# Shaping a nanobody against a very short patch repair endonuclease

Our target was a very short patch repair endonuclease from Roseobacteraceae: MADPLTPEQRKKVMRSNKGKNTKLELAVRKGLYARGLRYRLHGSGALGSPDLVFKKRRVVVFIHGCFWHQHPGCPKAAKVAQGREPKWAVKFKDNVARDKKNIEAALAAGFRVAVVWECAIEQKRKSSDKREATLDFLAEWITNRADRKIIEIG

Our binder began as this nanobody: DVQLVESGGGLVQPGGSLRLSCAASGRTSKFATYGWFRQAPGKAREFVVAINFLGNTYDAVSLEGRFTISRDNAKNTVYLQINSLRPEDTAVYYCASDLYEESSKLREPSGYDYWGQGTLVTVSS

The two are predicted to dock like this:
């Protein structure tokens, strides 16, 4: 058997990942809205399919779960990076390659790119300051720094 | 521009400990990322540890957790605690800063715009 997941197991994993991405996206959306920023949702494939688009400011935002998108050096991605989750290795290698292409597409279209990692926005009792700091930085960069083309917060 | 000045280097015995400091001045940012790199004679500059504005830290796995970075934003100062020193740790240690974070490049010298002049750590053999 080359694929260890059944079709039903794969569907369950995809549903769980989708729900997590929605929570992360909502947290960022609400935070930027509260800071006076307005955006379009879910940019086109020509922009690399970003989660948020600031058309006038020519900024796109990608919101990445650290496990699913394999945040380098992050504890959330450590098991796959250490070879302890071989069933995901191929899938996540494909995800990382797609993320790179998506970022390149947005840059080629003349947009500035922010990648916001889950670890920068997830809310825990002790880490609520991290979310607010991330949103402050992101809002400042969207508004005030036209010359820095890419940031990755996490 | 940002100016970085390292201090605290010197001669230490194997198994000892040392704390390096990096004072940042000029056009600093509370959103800055800081990194420590080192360069032994004849070797390439090598990543040691980094800390971003969120307090998240990233270290070189090969250094086995012996190197700990911390920051004091009120003083614009970053520290490197080096424990269980080995002769192989002999190097010039450099502090580096980037006014923004680019997480995929924080382990590479190209991810940092500003550099200190370095402080020499010598571990007796």

The site combined a helical face of the target, around K130, A133 and F137, with its last strand, running from I150 toward the terminal G154, and the loop around H71. In the starting nanobody, F31 in CDR1 and F53 and L54 in CDR2 faced the helices, while CDR3 lay along the strand. Numbering is sequential along each chain and follows no antibody scheme.

All the structures and effects I describe came from a prediction model, so real binding may differ. Each variant was built on the best design so far and compared with it.

## 1. F31→L and N52→L

We began with F31→L and N52→L, and the variant was predicted to bind far more weakly. F31 had rested against target D136, F137 and E140, and N52 had hydrogen-bonded to the target's G154 backbone. Leucine offered neither a ring nor a polar group, and the nanobody could no longer be placed reliably. Either mutation could have been responsible.

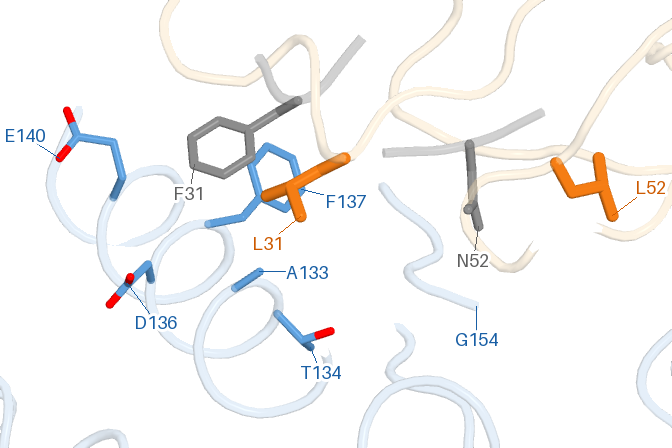
F31→L and N52→L are shown near target D136, F137, E140 and G154, with old side chains gray, new ones orange and target residues blue. These views use one predicted model apiece and draw its polar contacts as dashes; the description keeps to bonds found in a majority of the models.

## 2. E101→P

E101→P, in CDR3, was computed to be favorable and was carried forward. Proline kept a backbone hydrogen bond with target E152 and reached target F137, although the glutamate's other contacts disappeared, as did binder S103's backbone bond to E152. It may have helped by stiffening the loop or by removing a negative charge near that acidic residue.

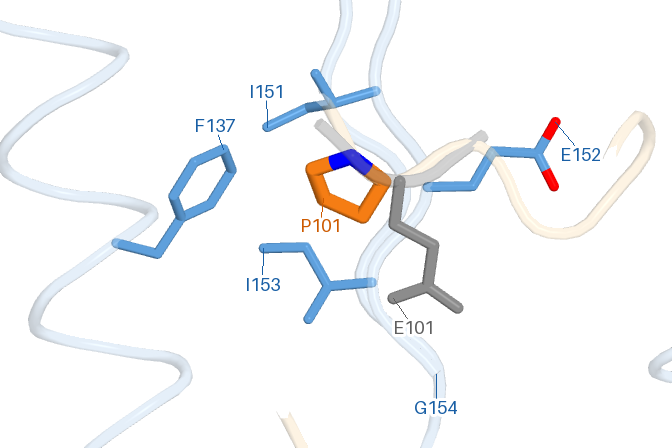
E101→P is shown beside target F137 and I151 through G154.

## 3. F31→Y and L54→I

With F31→Y and L54→I, the nanobody was predicted to bind more tightly, and it became the best design so far. Y31 stayed against target F137. I54 retained the contacts with target A120 and K130 and added G154, while binder N56 and P101 also gained contacts at the target's chain end. That suggested a snugger fit, though I can't divide the credit between the mutations.

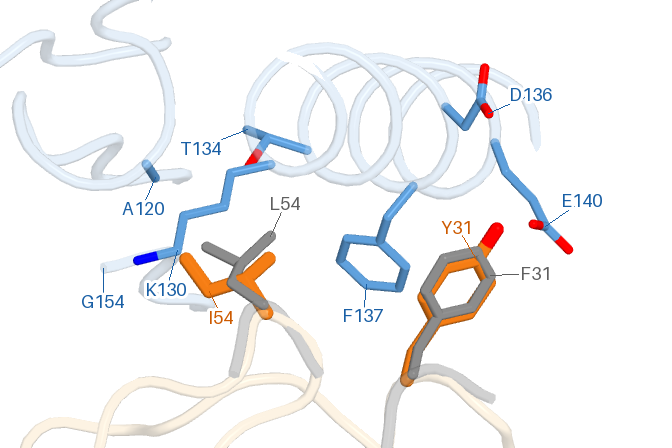
L54→I and F31→Y appear with target A120, K130, F137, E140 and G154.

## 4. N56→T and P101→E

Next came N56→T and P101→E, a pair computed to be strongly unfavorable. N56 had hydrogen-bonded to target K130 and G154, and P101 had leaned on target F137 and I153. Now no dependable binding arrangement emerged. The starting design had docked with E101, so the threonine probably contributed, but it wasn't tested alone.

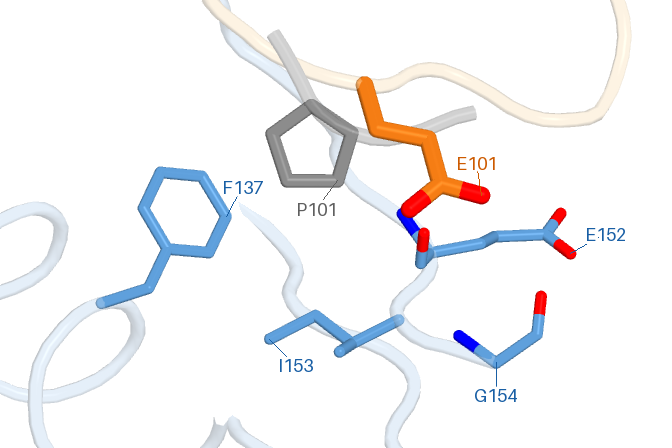
P101→E is drawn with target F137, E152, I153 and G154.

## 5. F53→I

The single mutation F53→I gave a variant predicted to bind much more weakly. The ring had spanned target A133, T134, F137 and I153, bridging helix and strand. Isoleucine reached only F137 and I153, and binder I54 and N56 let go of target G154. Being hydrophobic was apparently not enough here.

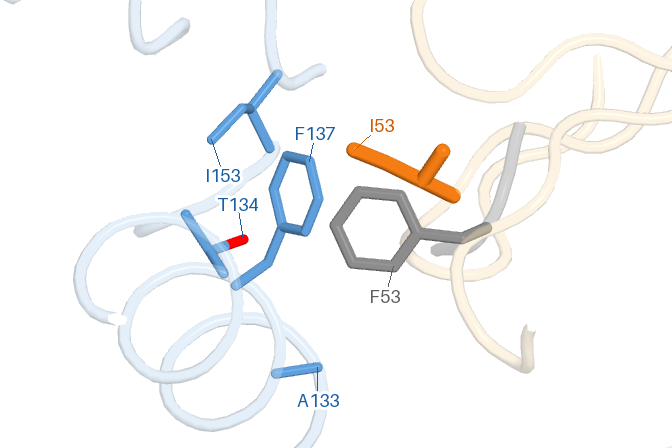
F53→I is shown among target A133, T134, F137 and I153.

## 6. I54→L and P101→Q

Combining I54→L with P101→Q was computed to be unfavorable. Leucine still met target A120 and K130 but lost G154. Glutamine hydrogen-bonded to the target backbone at E152 and G154, while giving up proline's contacts with F137 and I153. Perhaps the new polar bonds didn't repay the packing lost across both positions.

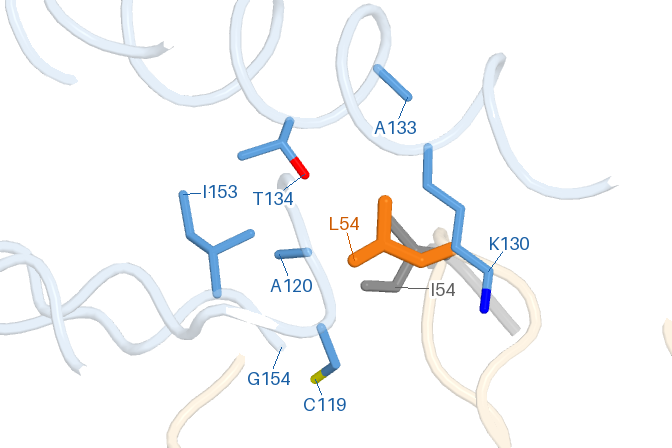
I54→L appears near target A120, K130, I153 and G154.

## 7. Y58→A and R107→I

The variant carrying Y58→A and R107→I was predicted to bind more weakly. Y58 had touched target H71 and G73 and hydrogen-bonded to the G154 backbone, while R107 had bonded to the backbone of target P72. Neither replacement kept a consistent contact, so together they probably loosened the hold on this loop.

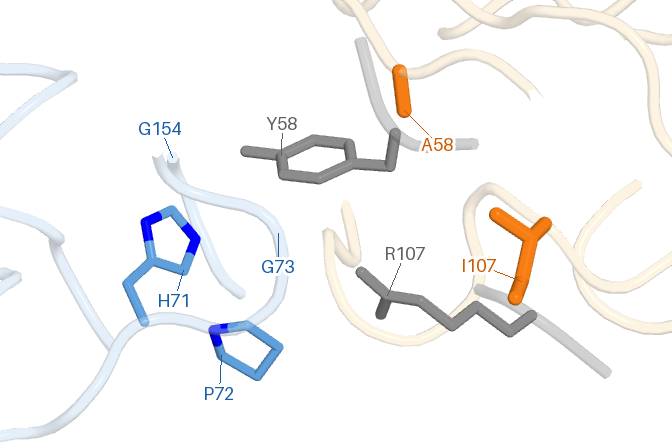
Y58→A and R107→I are shown with target H71, P72, G73 and G154.

## 8. F53→N and I54→Q

F53→N and I54→Q, side by side in CDR2, were computed to be highly unfavorable. The old side chains had covered a largely nonpolar surface including target A120, A133, F137 and I153. With the amides, the model found no trustworthy pose, plausibly because burying polar groups without partners is costly.

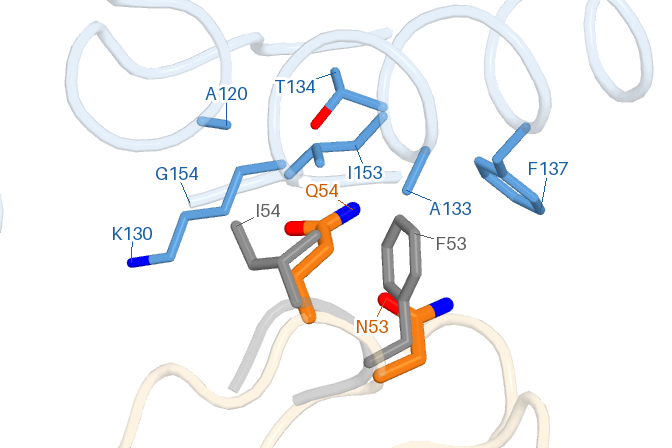
F53→N and I54→Q are overlaid on the earlier design's pose, near target A120, K130, F137 and I153.

## 9. Y31→N and Y100→D

After Y31→N and Y100→D, the nanobody was predicted to bind far more weakly. N31 still touched target F137. D100 formed a salt bridge with target R148, but lost the tyrosine's contacts with target W141, A146 and I151. Notice that an attractive charge pair didn't rescue a variant that had given up two aromatic rings.

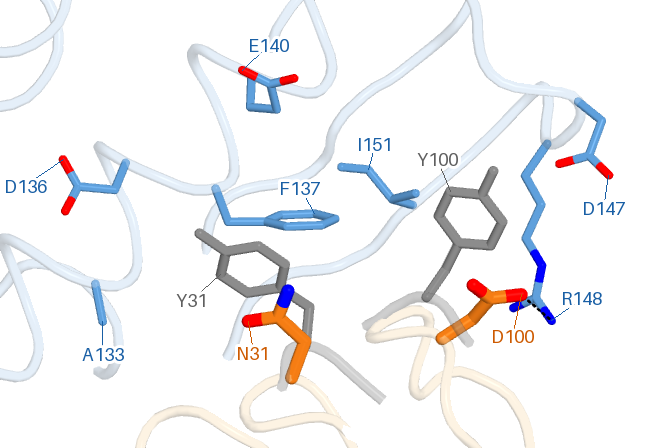
Y100→D and Y31→N are drawn with target F137, E140, R148 and I151.

## 10. S103→R

S103→R was computed to be unfavorable. Serine had only grazed target R148 and E152, and arginine settled against E152. Meanwhile, binder Y100 lost target W141 and I151, and binder P101 lost target I153. My reading is that making room for the long side chain disturbed the rest of CDR3.

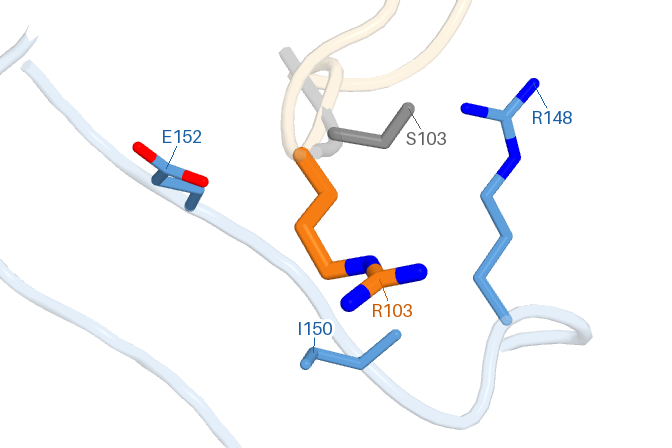
S103→R is shown beside target R148, I150 and E152.

## 11. Y31→A and Y58→W

Y31→A together with Y58→W produced a design predicted to bind more weakly. Alanine remained in touch with target F137. Tryptophan lay against target G73 and G154, but lacked the tyrosine's H71 contact and its hydrogen bond to G154. The cost could have come from there, from the smaller surface at binder position 31, or both.

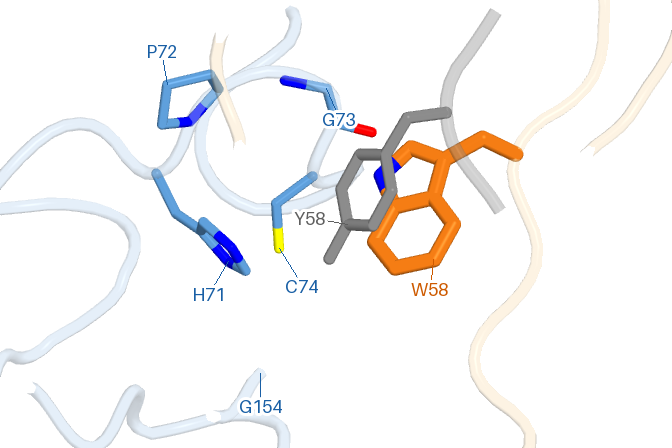
Y58→W appears with target H71 through C74 and G154.

## 12. I54→M

On its own, I54→M was computed to be strongly unfavorable. Isoleucine had nestled against target A120, K130 and G154, whereas methionine left the nanobody's placement uncertain. Since leucine had also docked here, the site seemed to prefer a compact, branched side chain over a long, flexible one.

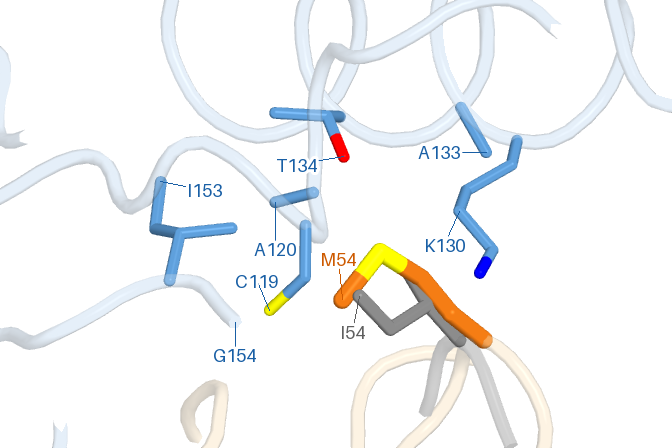
I54→M is shown among target A120, K130, I153 and G154.

## 13. F53→Q

The F53→Q variant was predicted to bind much more weakly. Where phenylalanine had joined the target's A133, T134 and F137 to its I153, glutamine yielded no convincing complex. A flexible amide was presumably a poor match for that patch, and this time no second mutation shared the blame.

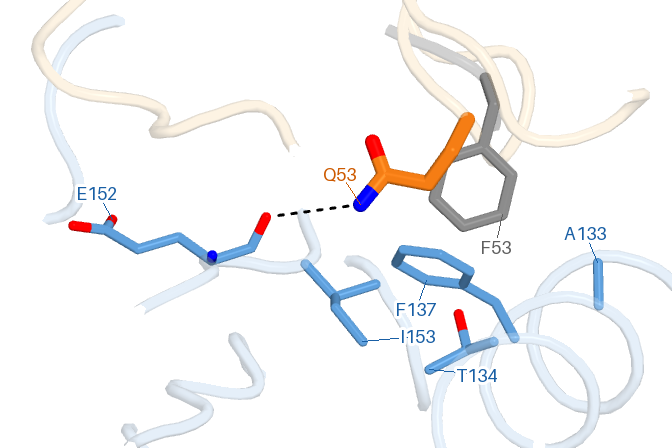
F53→Q is drawn with target A133, T134, F137 and I153.

## 14. I54→D and Y100→E

Introducing two acids, I54→D and Y100→E, was computed to be very unfavorable. I54 had sat by target A120 and K130, and Y100 by target W141, R148 and I151. Each acid thus had a possible positive partner, yet no reliable pose resulted. The lost nonpolar surface likely outweighed any attraction.

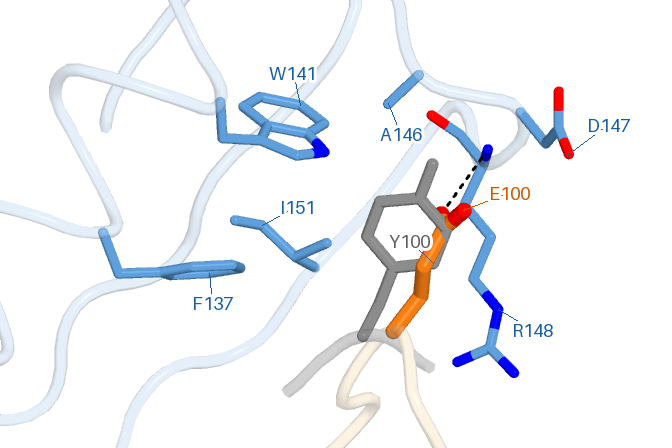
Y100→E appears near target W141, A146, R148 and I151.

## 15. Y31→F and Y58→F

Y31→F and Y58→F each removed a hydroxyl, and the design was predicted to bind far more weakly. F31 kept its contact with target F137. F58 lost target H71 and G73 and merely brushed G154, without the hydrogen bond, while binder R107 lost its bond to target P72. The contacts pointed toward position 58, though the pair couldn't prove it.

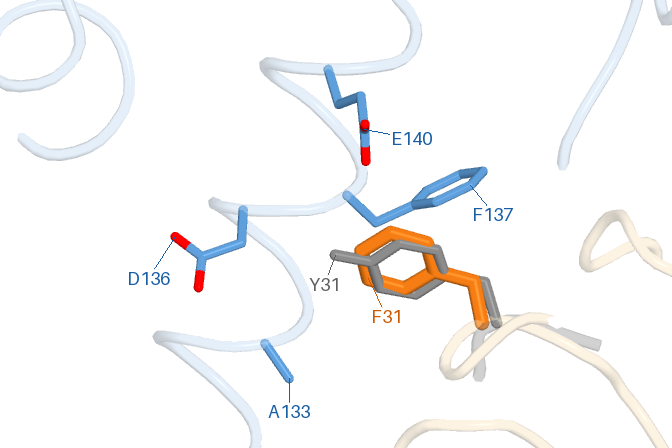
Y31→F is shown with target A133, D136, F137 and E140.

## 16. E102→V

E102→V left predicted binding about the same and wasn't kept. Valine removed a negative charge close to target E152, but also lost the backbone hydrogen bond to it, and binder Y58, Y100 and P101 shed some packing. The relief and the losses may have cancelled.

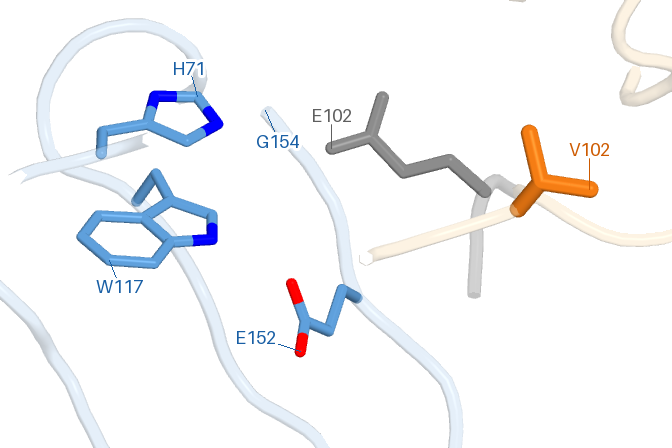
E102→V is drawn beside target H71, W117, E152 and G154.

## 17. F53→L

F53→L was computed to be highly unfavorable. Leucine held on to target F137 but lost A133, T134 and I153, and binder N56 and Y58 also lost some contact. Like isoleucine, it seemed unable to cover the same ground as a broad, flat ring.

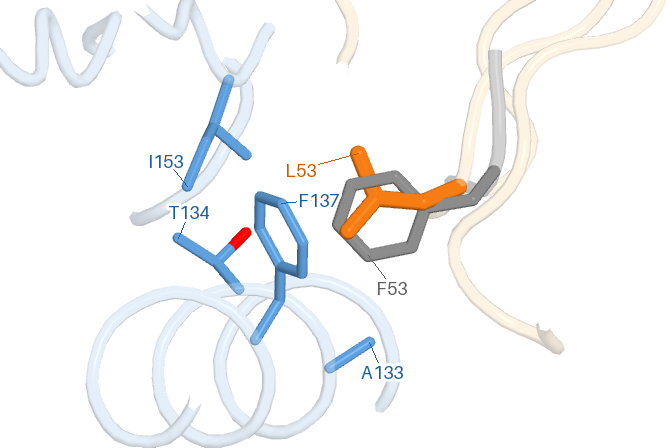
F53→L appears among target A133, T134, F137 and I153.

## 18. T33→S and N52→S

With T33→S and N52→S, the nanobody was predicted to bind more tightly, and both were kept. Position 33 had no consistent target contact before or after, and S52 preserved the hydrogen bond to target G154. Elsewhere, binder S103 gained bonds to target H71 and E152, and binder P101 traded target I153 for I151. Binder D98 lost its salt bridge to target R148, and binder R107 its bond to target P72. Smaller side chains may have let the loops resettle, but these mixed changes didn't clearly explain the gain.

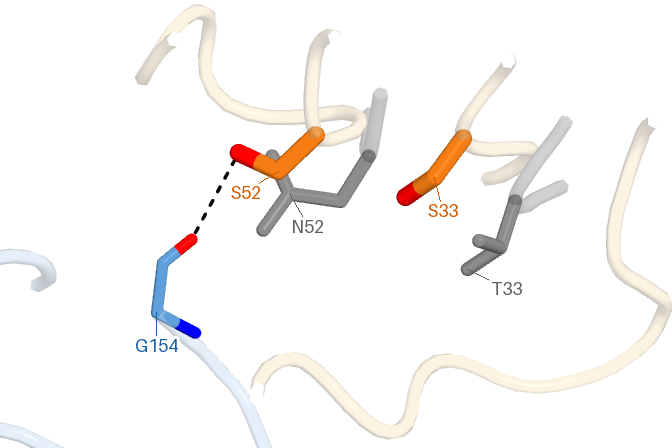
N52→S and T33→S are shown with target G154.

## What this target wanted from a binder

Variant 18 was the best overall, and it was predicted to bind far more tightly than the start, in a confidently modelled complex. It carried F31→Y, T33→S, N52→S, L54→I and E101→P.

Here is its sequence: DVQLVESGGGLVQPGGSLRLSCAASGRTSKYASYGWFRQAPGKAREFVVAISFIGNTYDAVSLEGRFTISRDNAKNTVYLQINSLRPEDTAVYYCASDLYPESSKLREPSGYDYWGQGTLVTVSS

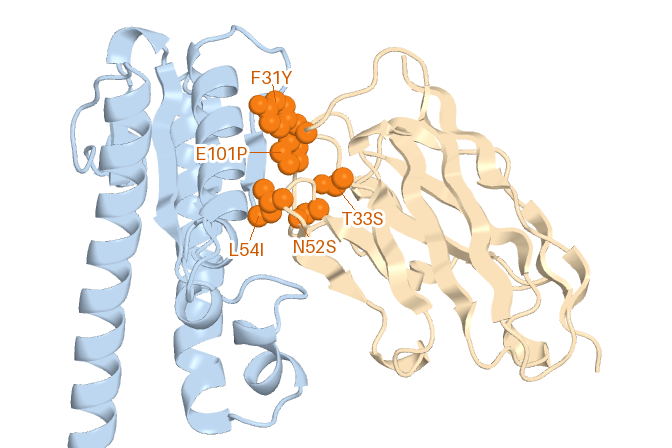
The whole final complex shows the target in pale blue, the binder in pale orange and the side chains that differ from the start as orange spheres.

So what should you take away? Against the target's helices, the predictions favored hydrophobic side chains of particular shapes: an aromatic ring at binder position 53, bridging target F137 and I153, and a compact, branched residue such as isoleucine at 54. In CDR3, they favored proline at 101, beside target F137. These lessons had the firmest support, because single mutations tested them.

Around that core, they favored binder tyrosines at 31, hydrogen-bonded to target E140, at 58, linking the target's H71 loop to G154, and at 100, against target W141, R148 and I151. That evidence came from paired mutations, so hold it more loosely. Small polar binder residues completed the modelled interface, with S52 and N56 bonding to target G154, and S103 and S104 to target E152.

The predictions argued against aliphatic or polar replacements for F53, methionine or polar residues at 54, arginine at 103, and giving up those tyrosines, even for a salt bridge. What they favored was close nonpolar packing, bordered by hydrogen bonds to the end of the target's chain.